The target is a DUF5082 domain-containing protein from Streptococcus.

Target sequence: MADSQNTIALRAEIAQVEKKLKALQAAGKGLGSVKNEIKETYEGGDAEDLYGNKYDEMKDDETKAIKEFKSNFDDKKSSMMEKIHSQERVLAYKLNSLNTQLRFSEIWDAITNK

Starting antibody Fv, with heavy (HC) and light (LC) chains each numbered sequentially: VH: QVQLQESGPGLVAPSQSLSITCTVSGFSLTFDIVNWVRQPPGKGLEWLGMISINGFTDYNSALKSRLSISKDNSKSQVFLKMNSLHTDDTARYYCARQYIYSLDYWGQGTTVTVSS VL: DIVLTQSPASLSASVGETVTITCRASGNIEDRLAWYQQKQGKSPQLLVYYADDLEDGVPSRFSGSGSGTQYSLKINSLQPDDFGSYYCQHSYSGYTFGGGTKLEIK

This is the structural model for those sequences.
């Protein structure tokens, strides 16, 4: 009861798609676990005395830059997650198509091989 | 925004046929597989069958002789027909979208009661 | 046909506990297994697909594991909102559901 070459080829292609899908899902899981724990306020620095007013201005500028970086990081993470999910849907569509073709090939093999 | 909605007859007599329509939105039946699942009152989930993007169907082997699934891609509708109804076909009937060996979106379901 | 045997059929646990529900297949299903939660009066909701991939929006305290014929759903730090019924489902040769597990909060 041997599978046809077409059935064997389809099973191999399905296995390749499943491998890519598992790798992509692992990448998404890894990215999802990355946390943005950057403080939004600057609390360091002892600019006592020499740069008092300039230090306060620099502290405000650094706090603003930190908030902008955190926002950009969150946006980039979100954009990358959307790209990962989009690729997962592409592979899921391909998997749906391949599994359908496999069912046809298996039915054909059963009809022709008994 | 993916949505599925079942519409069915409510009450049907034994030996008659059941027809349920699943109307989908937010995705295309040319790219996604739809499955039918039922749940008798107080009982578990029972898979009924599916229709692929190309119109290939597969059915629960215990029910295959009584089931027919079809679709109209342009109307975004999937149809379930079950013949020769019995009172134990009383259940809530769901349609659901297939995703990577799973059903990621479900309709709210429609209750069908088979009673004389 | 591959049969799924889900255990336990019912389970009582307290908030904050960790619970595990198991699903055993009568044959190798090659990780083609999903987990669903169904709250009373509602449609099922996908929790885990492809054995261990968490659906978007599902809290990380849920996790799936297993391979071959043995699969598990783990719920860490149980919350009041987690009570309901849980089902496993395979898609290896058609789609078959397990018998369900009713999770009740003590």
């Amino acid at each position: 009861m041997a599978d046809s070459q077409n059935t064997i080829a389809l099973r191999a292609e399905i296995a390749q798609v499943e491998k890519k899908l598992k790798a992509l899902q692992a990448a998404g899981k890894g990215l999802g676990s990355v946390k943005n724990e950057i403080k939004e306020t600057y609390e360091g620095g002892d600019a006592e005395d020499l740069y008092g007013n300039k230090y306060d201005e620099m502290k405000d500028d650094e706090t603003k830059a930190i908030k902008e970086f955190k926002s950009n990081f969150d946006d980039k993470k979100s954009s990358m997650m959307e790209k990962i999910h989009s690729q997962e849907r592409v592979l899921a569509y391909k998997l749906n198509s391949l599994n359908t073709q496999l069912r046809f090939s298996e039915i054909w093999d059963a009809i022709t091989n008994k | 925004q993916v949505q599925l909605q079942e519409s069915g007859p409510g009450l049907v007599a034994p030996s008659q046929s059941l027809s349920i329509t699943c109307t989908v939105s937010g995705f295309s039946l040319t790219f996604d597989i739809v499955n039918w699942v039922r749940q008798p009152p107080g009982k578990g989930l029972e898979w009924l069958g599916m229709i692929s993007i190309n119109g290939f169907t597969d059915y629960n082997s215990a029910l295959k002789s009584r089931l027919s699934i079809s679709k109209d891609n342009s109307k975004s509708q999937v149809f379930l027909k079950m013949n020769s109804l019995h009172t134990d076909d009383t259940a809530r009937y769901y349609c659901a979208r297939q995703y990577i060996y799973s059903l990621d979106y479900w309709g709210q379901g429609t209750t069908v009661t088979v009673s004389s | 046909d591959i049969v799924l045997t889900q255990s336990p059929a019912s389970l009582s646990a307290s908030v904050g506990e960790t619970v595990t529900i198991t699903c055993r297949a009568s044959g190798n299903i090659e990780d083609r297994l999903a987990w669903y939660q169904q709250k009373q009066g509602k449609s099922p909701q996908l929790l885990v697909y492809y054995a261990d991939d968490l659906e978007d929006g599902v809290p990380s305290r849920f996790s799936g594991s297993g391979s071959g014929t043995q699969y598990s759903l783990k719920i860490n730090s149980l919350q009041p909102d987690d009570f309901g019924s849980y089902y496993c489902q395979h898609s290896y040769s058609g789609y078959t559901f397990g018998g369900g597990t009713k999770l009740e909060i003590k």

All structures and outcomes here were computed, and none was measured in an experiment.

## Variant 1: HC N54S

HC N54S ranked lower than the starting design. The asparagine, in CDR-H2, had only grazed target T100, yet with serine the complex could not be modelled reliably. So marginal a contact did not explain the result.

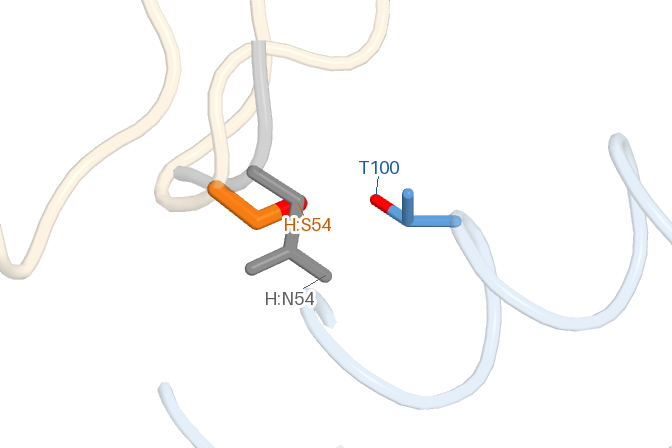
HC N54S beside target T100, with the old side chain in gray, the new one in orange and target residues in blue. Here and below, any dashes link polar atoms that lie close in one sampled model; the text counts only contacts that most of the models share.

## Variant 2: HC Y101F

HC Y101F was predicted to be strongly deleterious. This CDR-H3 tyrosine had lain against target E18 and L95 and hydrogen-bonded to E18. Phenylalanine kept the ring but gave no dependable pose, suggesting that the hydroxyl was an important anchor.

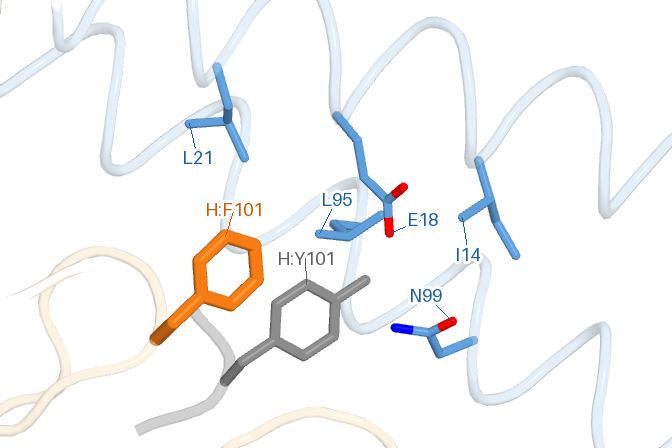
HC Y101F with target E18, L95 and N99.

## Variant 3: HC Y99K

The calculation heavily disfavored HC Y99K. The CDR-H3 ring had rested on target R89 and A92, whereas the lysine variant had no clear placement. Lysine probably lost a broad contact surface while bringing positive charge toward R89.

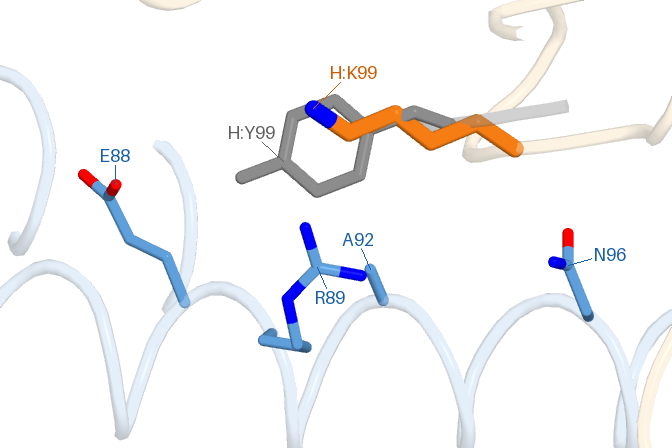
HC Y99K with target E88, R89 and A92.

## Variant 4: HC D32S

HC D32S ranked far lower. The CDR-H1 aspartate had formed a salt bridge with target R89, and with serine the binding mode became uncertain. A short, neutral side chain presumably could not replace that charge pairing.

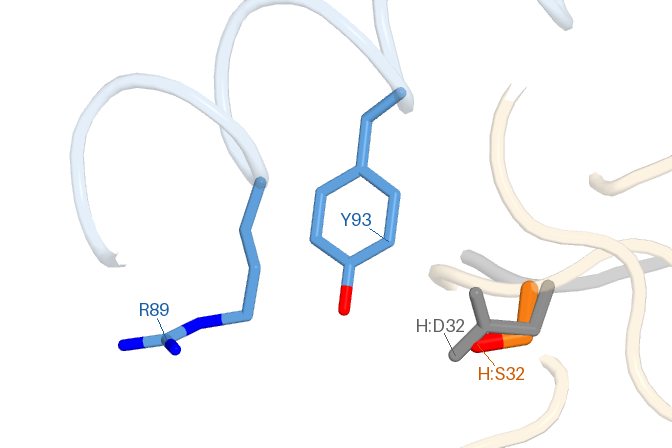
HC D32S with target R89 and Y93.

## Variant 5: LC R32I

With LC R32I, the modelled interaction got much weaker. The CDR-L1 arginine had made a salt bridge to target E18, and no trustworthy pose emerged without it. Isoleucine offers a carboxylate neither charge nor hydrogen bonds, a likely cause.

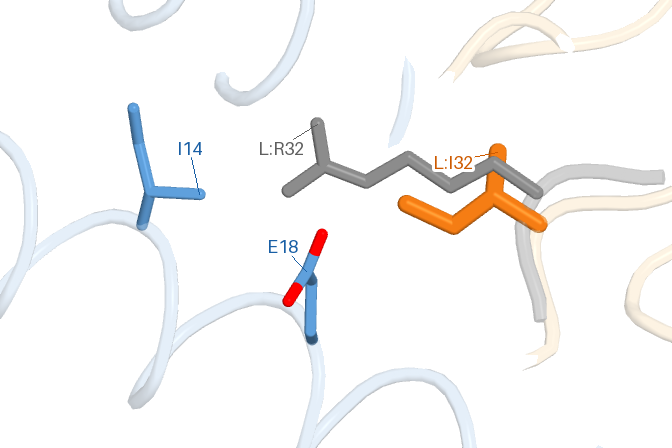
LC R32I, overlaid on the earlier design's pose, with target I14 and E18.

## Variant 6: HC F31S and N54A

Together, HC F31S and N54A were predicted to be beneficial. In CDR-H1, serine touched target Y93 as phenylalanine had, so that contact did not require a ring. In CDR-H2, alanine gave up the asparagine's faint touch on target T100. The contacts did not explain the gain, and neither edit could be credited alone. Both were carried forward in the best design so far.

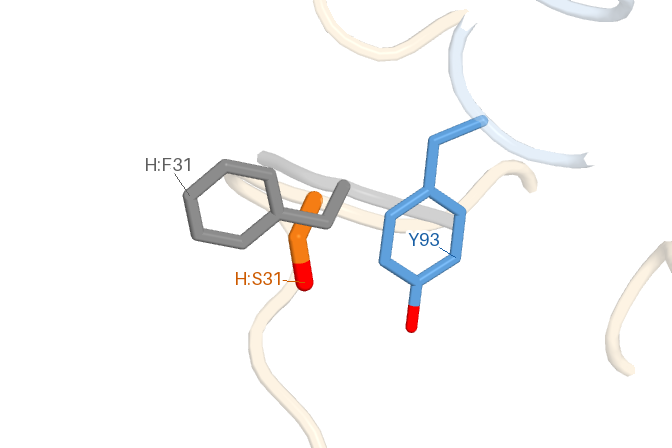
HC F31S with target Y93.

## Variant 7: HC D58L and Q98M

The combination of HC D58L and Q98M ranked well below the best design so far. HC D58 in CDR-H2 had formed a salt bridge with target R103, and HC Q98 in CDR-H3 a hydrogen bond with target N96. The hydrophobic replacements left the pose unresolved. Losing either polar partner, or both, could have been responsible.

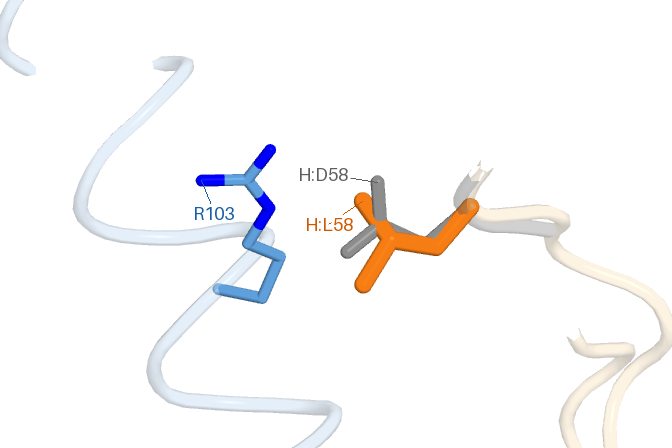
HC D58L, superposed on the earlier design's pose, with target R103.

## Variant 8: HC Y101V

HC Y101V was strongly disfavored by the calculation. In the best design so far, the tyrosine hydrogen-bonded to target N99 as well as E18, while still contacting L95. Valine yielded no reliable complex, plausibly because it lacked both the reach and the hydroxyl.

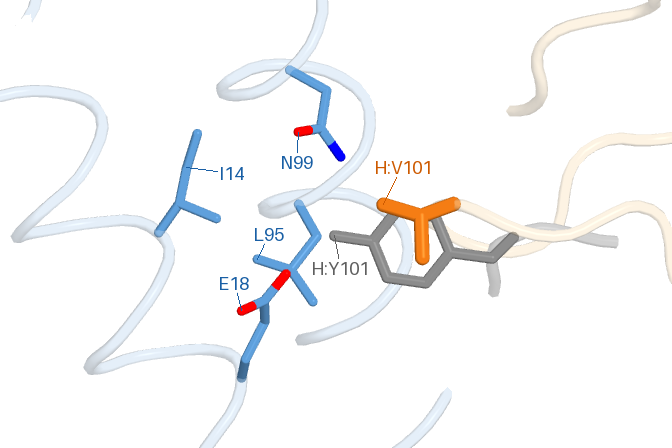
HC Y101V with target E18, L95 and N99.

## Variant 9: HC I33G

HC I33G made the modelled interaction far weaker. The CDR-H1 isoleucine had sat against target N96, and with glycine the antibody could not be placed with certainty. Removing the side chain may have left a gap and loosened the loop.

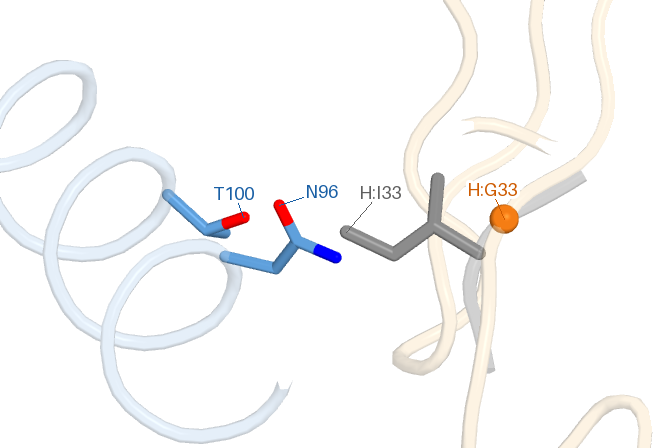
HC I33G with target N96 and T100.

## Variant 10: HC I33L

HC I33L ranked lower, though less severely than the glycine variant. Leucine preserved the contact with target N96. Since the two isomers are similarly hydrophobic, the fit probably depended on isoleucine's branching close to the backbone.

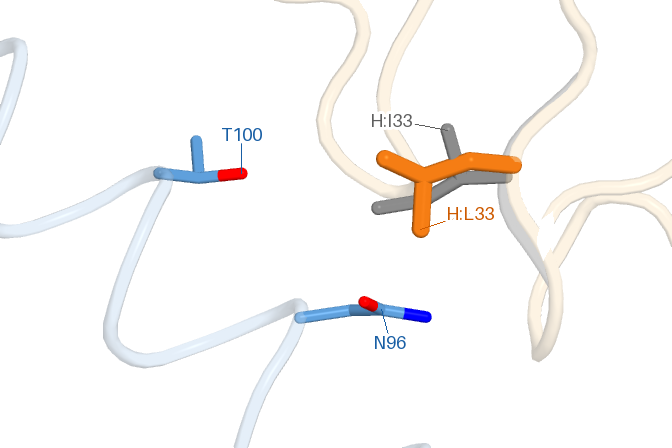
HC I33L with target N96 and T100.

## Variant 11: LC Y50K

The prediction for LC Y50K was strongly deleterious. This CDR-L2 tyrosine had leaned on target E18 and K22, with a backbone hydrogen bond to K22. Lysine could in principle have paired with E18, but no credible pose was found. The lost ring and repulsion from K22 were plausible causes.

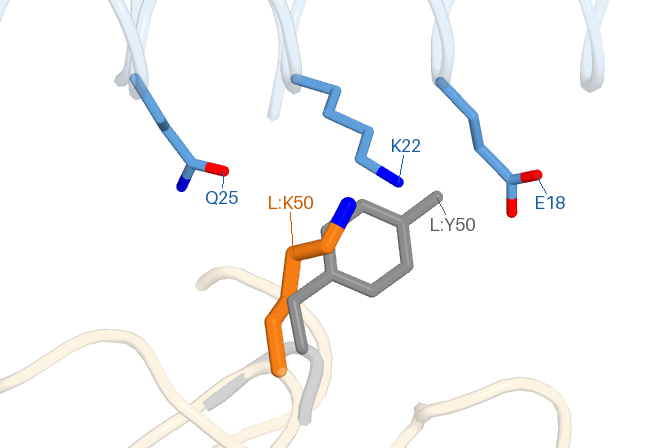
LC Y50K with target E18, K22 and Q25.

## Variant 12: HC F56E and Q98K

HC F56E with Q98K ranked far below the best design so far. The CDR-H2 phenylalanine had covered target T100 and R103, and the glutamine had hydrogen-bonded to target N96. The doubly charged variant had no well-defined binding mode. Any attraction between glutamate and R103 was apparently insufficient, although the two edits' effects could not be separated.

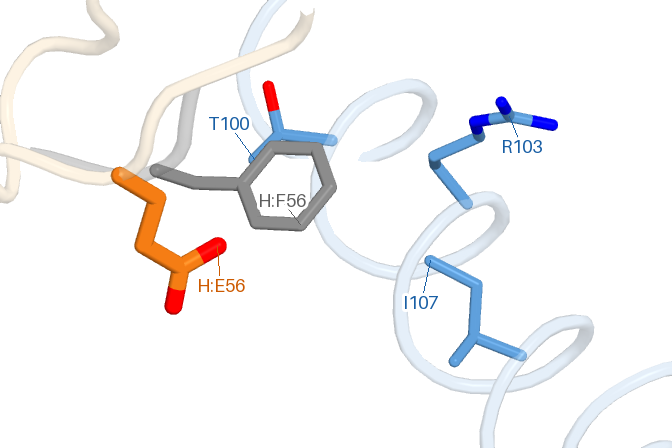
HC F56E, laid onto the earlier design's pose, with target T100, R103 and I107.

## Variant 13: LC Y50R

The modelled interaction also weakened sharply with LC Y50R. In place of the tyrosine's contacts with target E18 and K22, arginine gave only an uncertain pose. Its flat guanidinium group evidently did not substitute for the ring, and like lysine it would have put positive charge near K22.

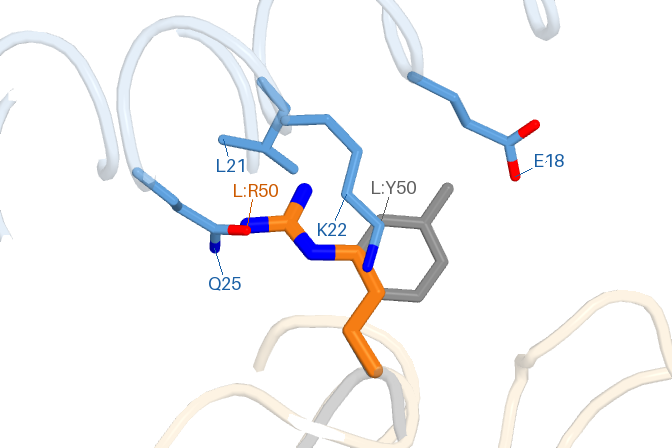
LC Y50R, overlaid on the earlier design's pose, with target E18, L21 and K22.

## Variant 14: HC Y99R

HC Y99R fell far down the ranking. The tyrosine had lain against target A92 in the best design so far, and the arginine variant could not be positioned reliably. As with lysine, a flexible cation seemed a poor match for a small nonpolar residue close to target R89.

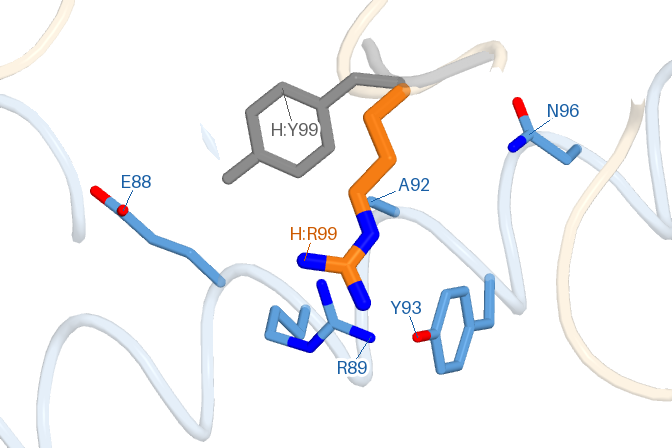
HC Y99R, superposed on the earlier design's pose, with target E88, R89 and A92.

## Variant 15: HC Y101D

The calculation weighed heavily against HC Y101D. Tyrosine had bonded to target E18 and N99 and touched L95, while aspartate left the complex poorly defined. It was probably too short and may have been repelled by E18. The three replacements together pointed to a need for a hydroxyl held out on a ring.

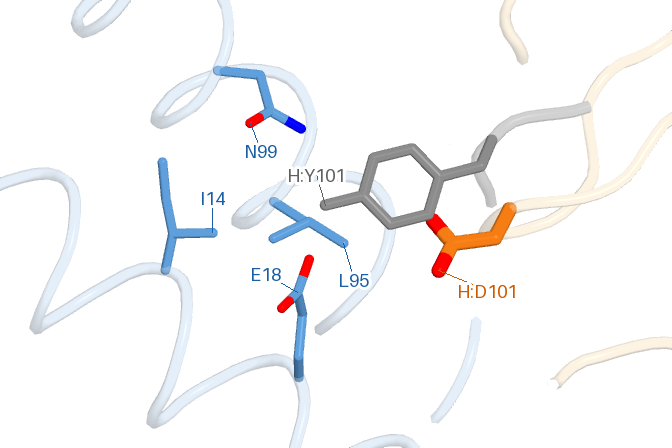
HC Y101D with target E18, L95 and N99.

## Variant 16: LC S93D

LC S93D ranked higher and was carried forward. Neither serine nor aspartate at this CDR-L3 position touched the target consistently, so the effect was presumably indirect. Elsewhere, HC Y99 gained a backbone hydrogen bond to target N96, and framework residue LC Y49 came against target E88. LC D53 also ended up near E88, a pairing of like charges.

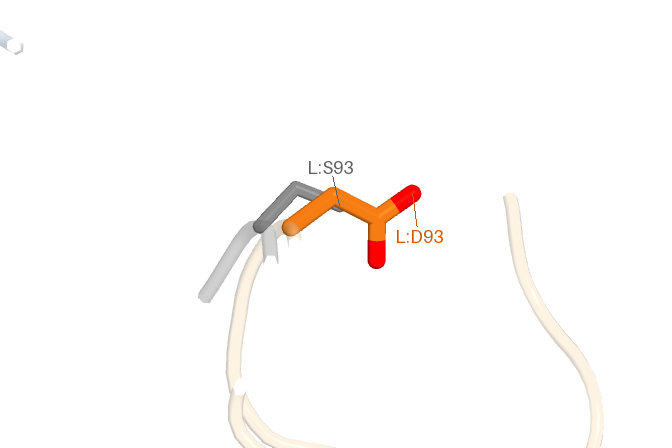
LC S93D, with no target residue near enough to be drawn.

## Variant 17: LC D53Q

LC D53Q was favored over the best design so far and was kept. Glutamine at this CDR-L2 position still touched target Q25, but lost the aspartate's hydrogen bond to it. It also removed the negative charge near target E88, which may have outweighed that loss. LC Y50 exchanged its contact with target E18 for one with L21. LC D52 lost a hydrogen bond to target Q25, and HC S31 parted from target Y93.

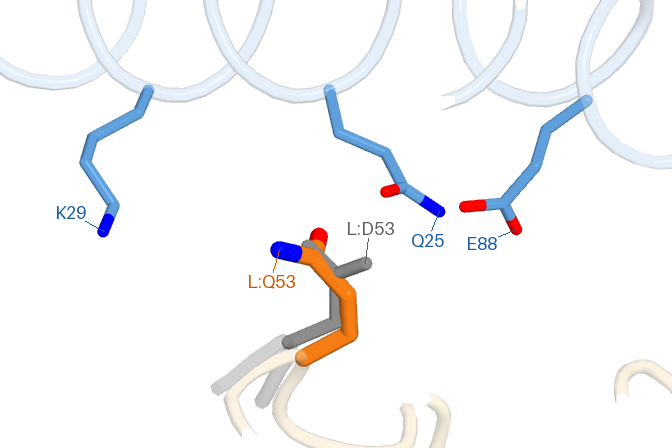
LC D53Q with target Q25, K29 and E88.

## What the target wants from a binder

The best design overall carried HC F31S, HC N54A, LC S93D and LC D53Q. It ranked far higher than the start, and its interface was predicted with confidence.

Final sequence: VH: QVQLQESGPGLVAPSQSLSITCTVSGFSLTSDIVNWVRQPPGKGLEWLGMISIAGFTDYNSALKSRLSISKDNSKSQVFLKMNSLHTDDTARYYCARQYIYSLDYWGQGTTVTVSS VL: DIVLTQSPASLSASVGETVTITCRASGNIEDRLAWYQQKQGKSPQLLVYYADQLEDGVPSRFSGSGSGTQYSLKINSLQPDDFGSYYCQHSYDGYTFGGGTKLEIK

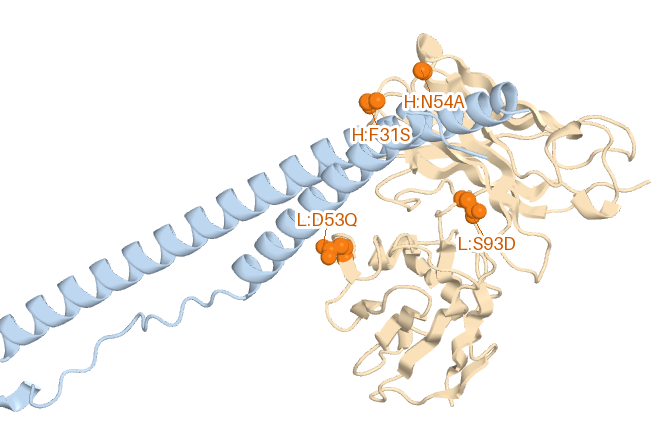
The final complex, with the target in pale blue, the binder in pale orange and side chains that differ from the start as orange spheres.

The predictions favored a CDR-H3 with tyrosines lying across the target's helices. HC Y101 bonded to target E18 and N99, while HC Y99 covered target E88, R89 and A92. Beside them, isoleucine suited HC 33 against target N96, and tyrosine suited LC 50 against target L21 and K22.

They also favored complementary charges, with LC R32 facing target E18 and aspartate kept at HC 32, although its bridge to target R89 was not among the final contacts. HC F56 along target T100 to I107, HC D58 at target R103 and HC Q98 at target N96 looked worth keeping, but were edited only in pairs.

The calculation disfavored replacing the interface tyrosines with charged residues, removing the HC Y101 hydroxyl and neutralizing salt bridges. It preferred neutral glutamine to an acid at LC 53, near target E88. The predicted gains came from peripheral positions, with the central anchors left intact.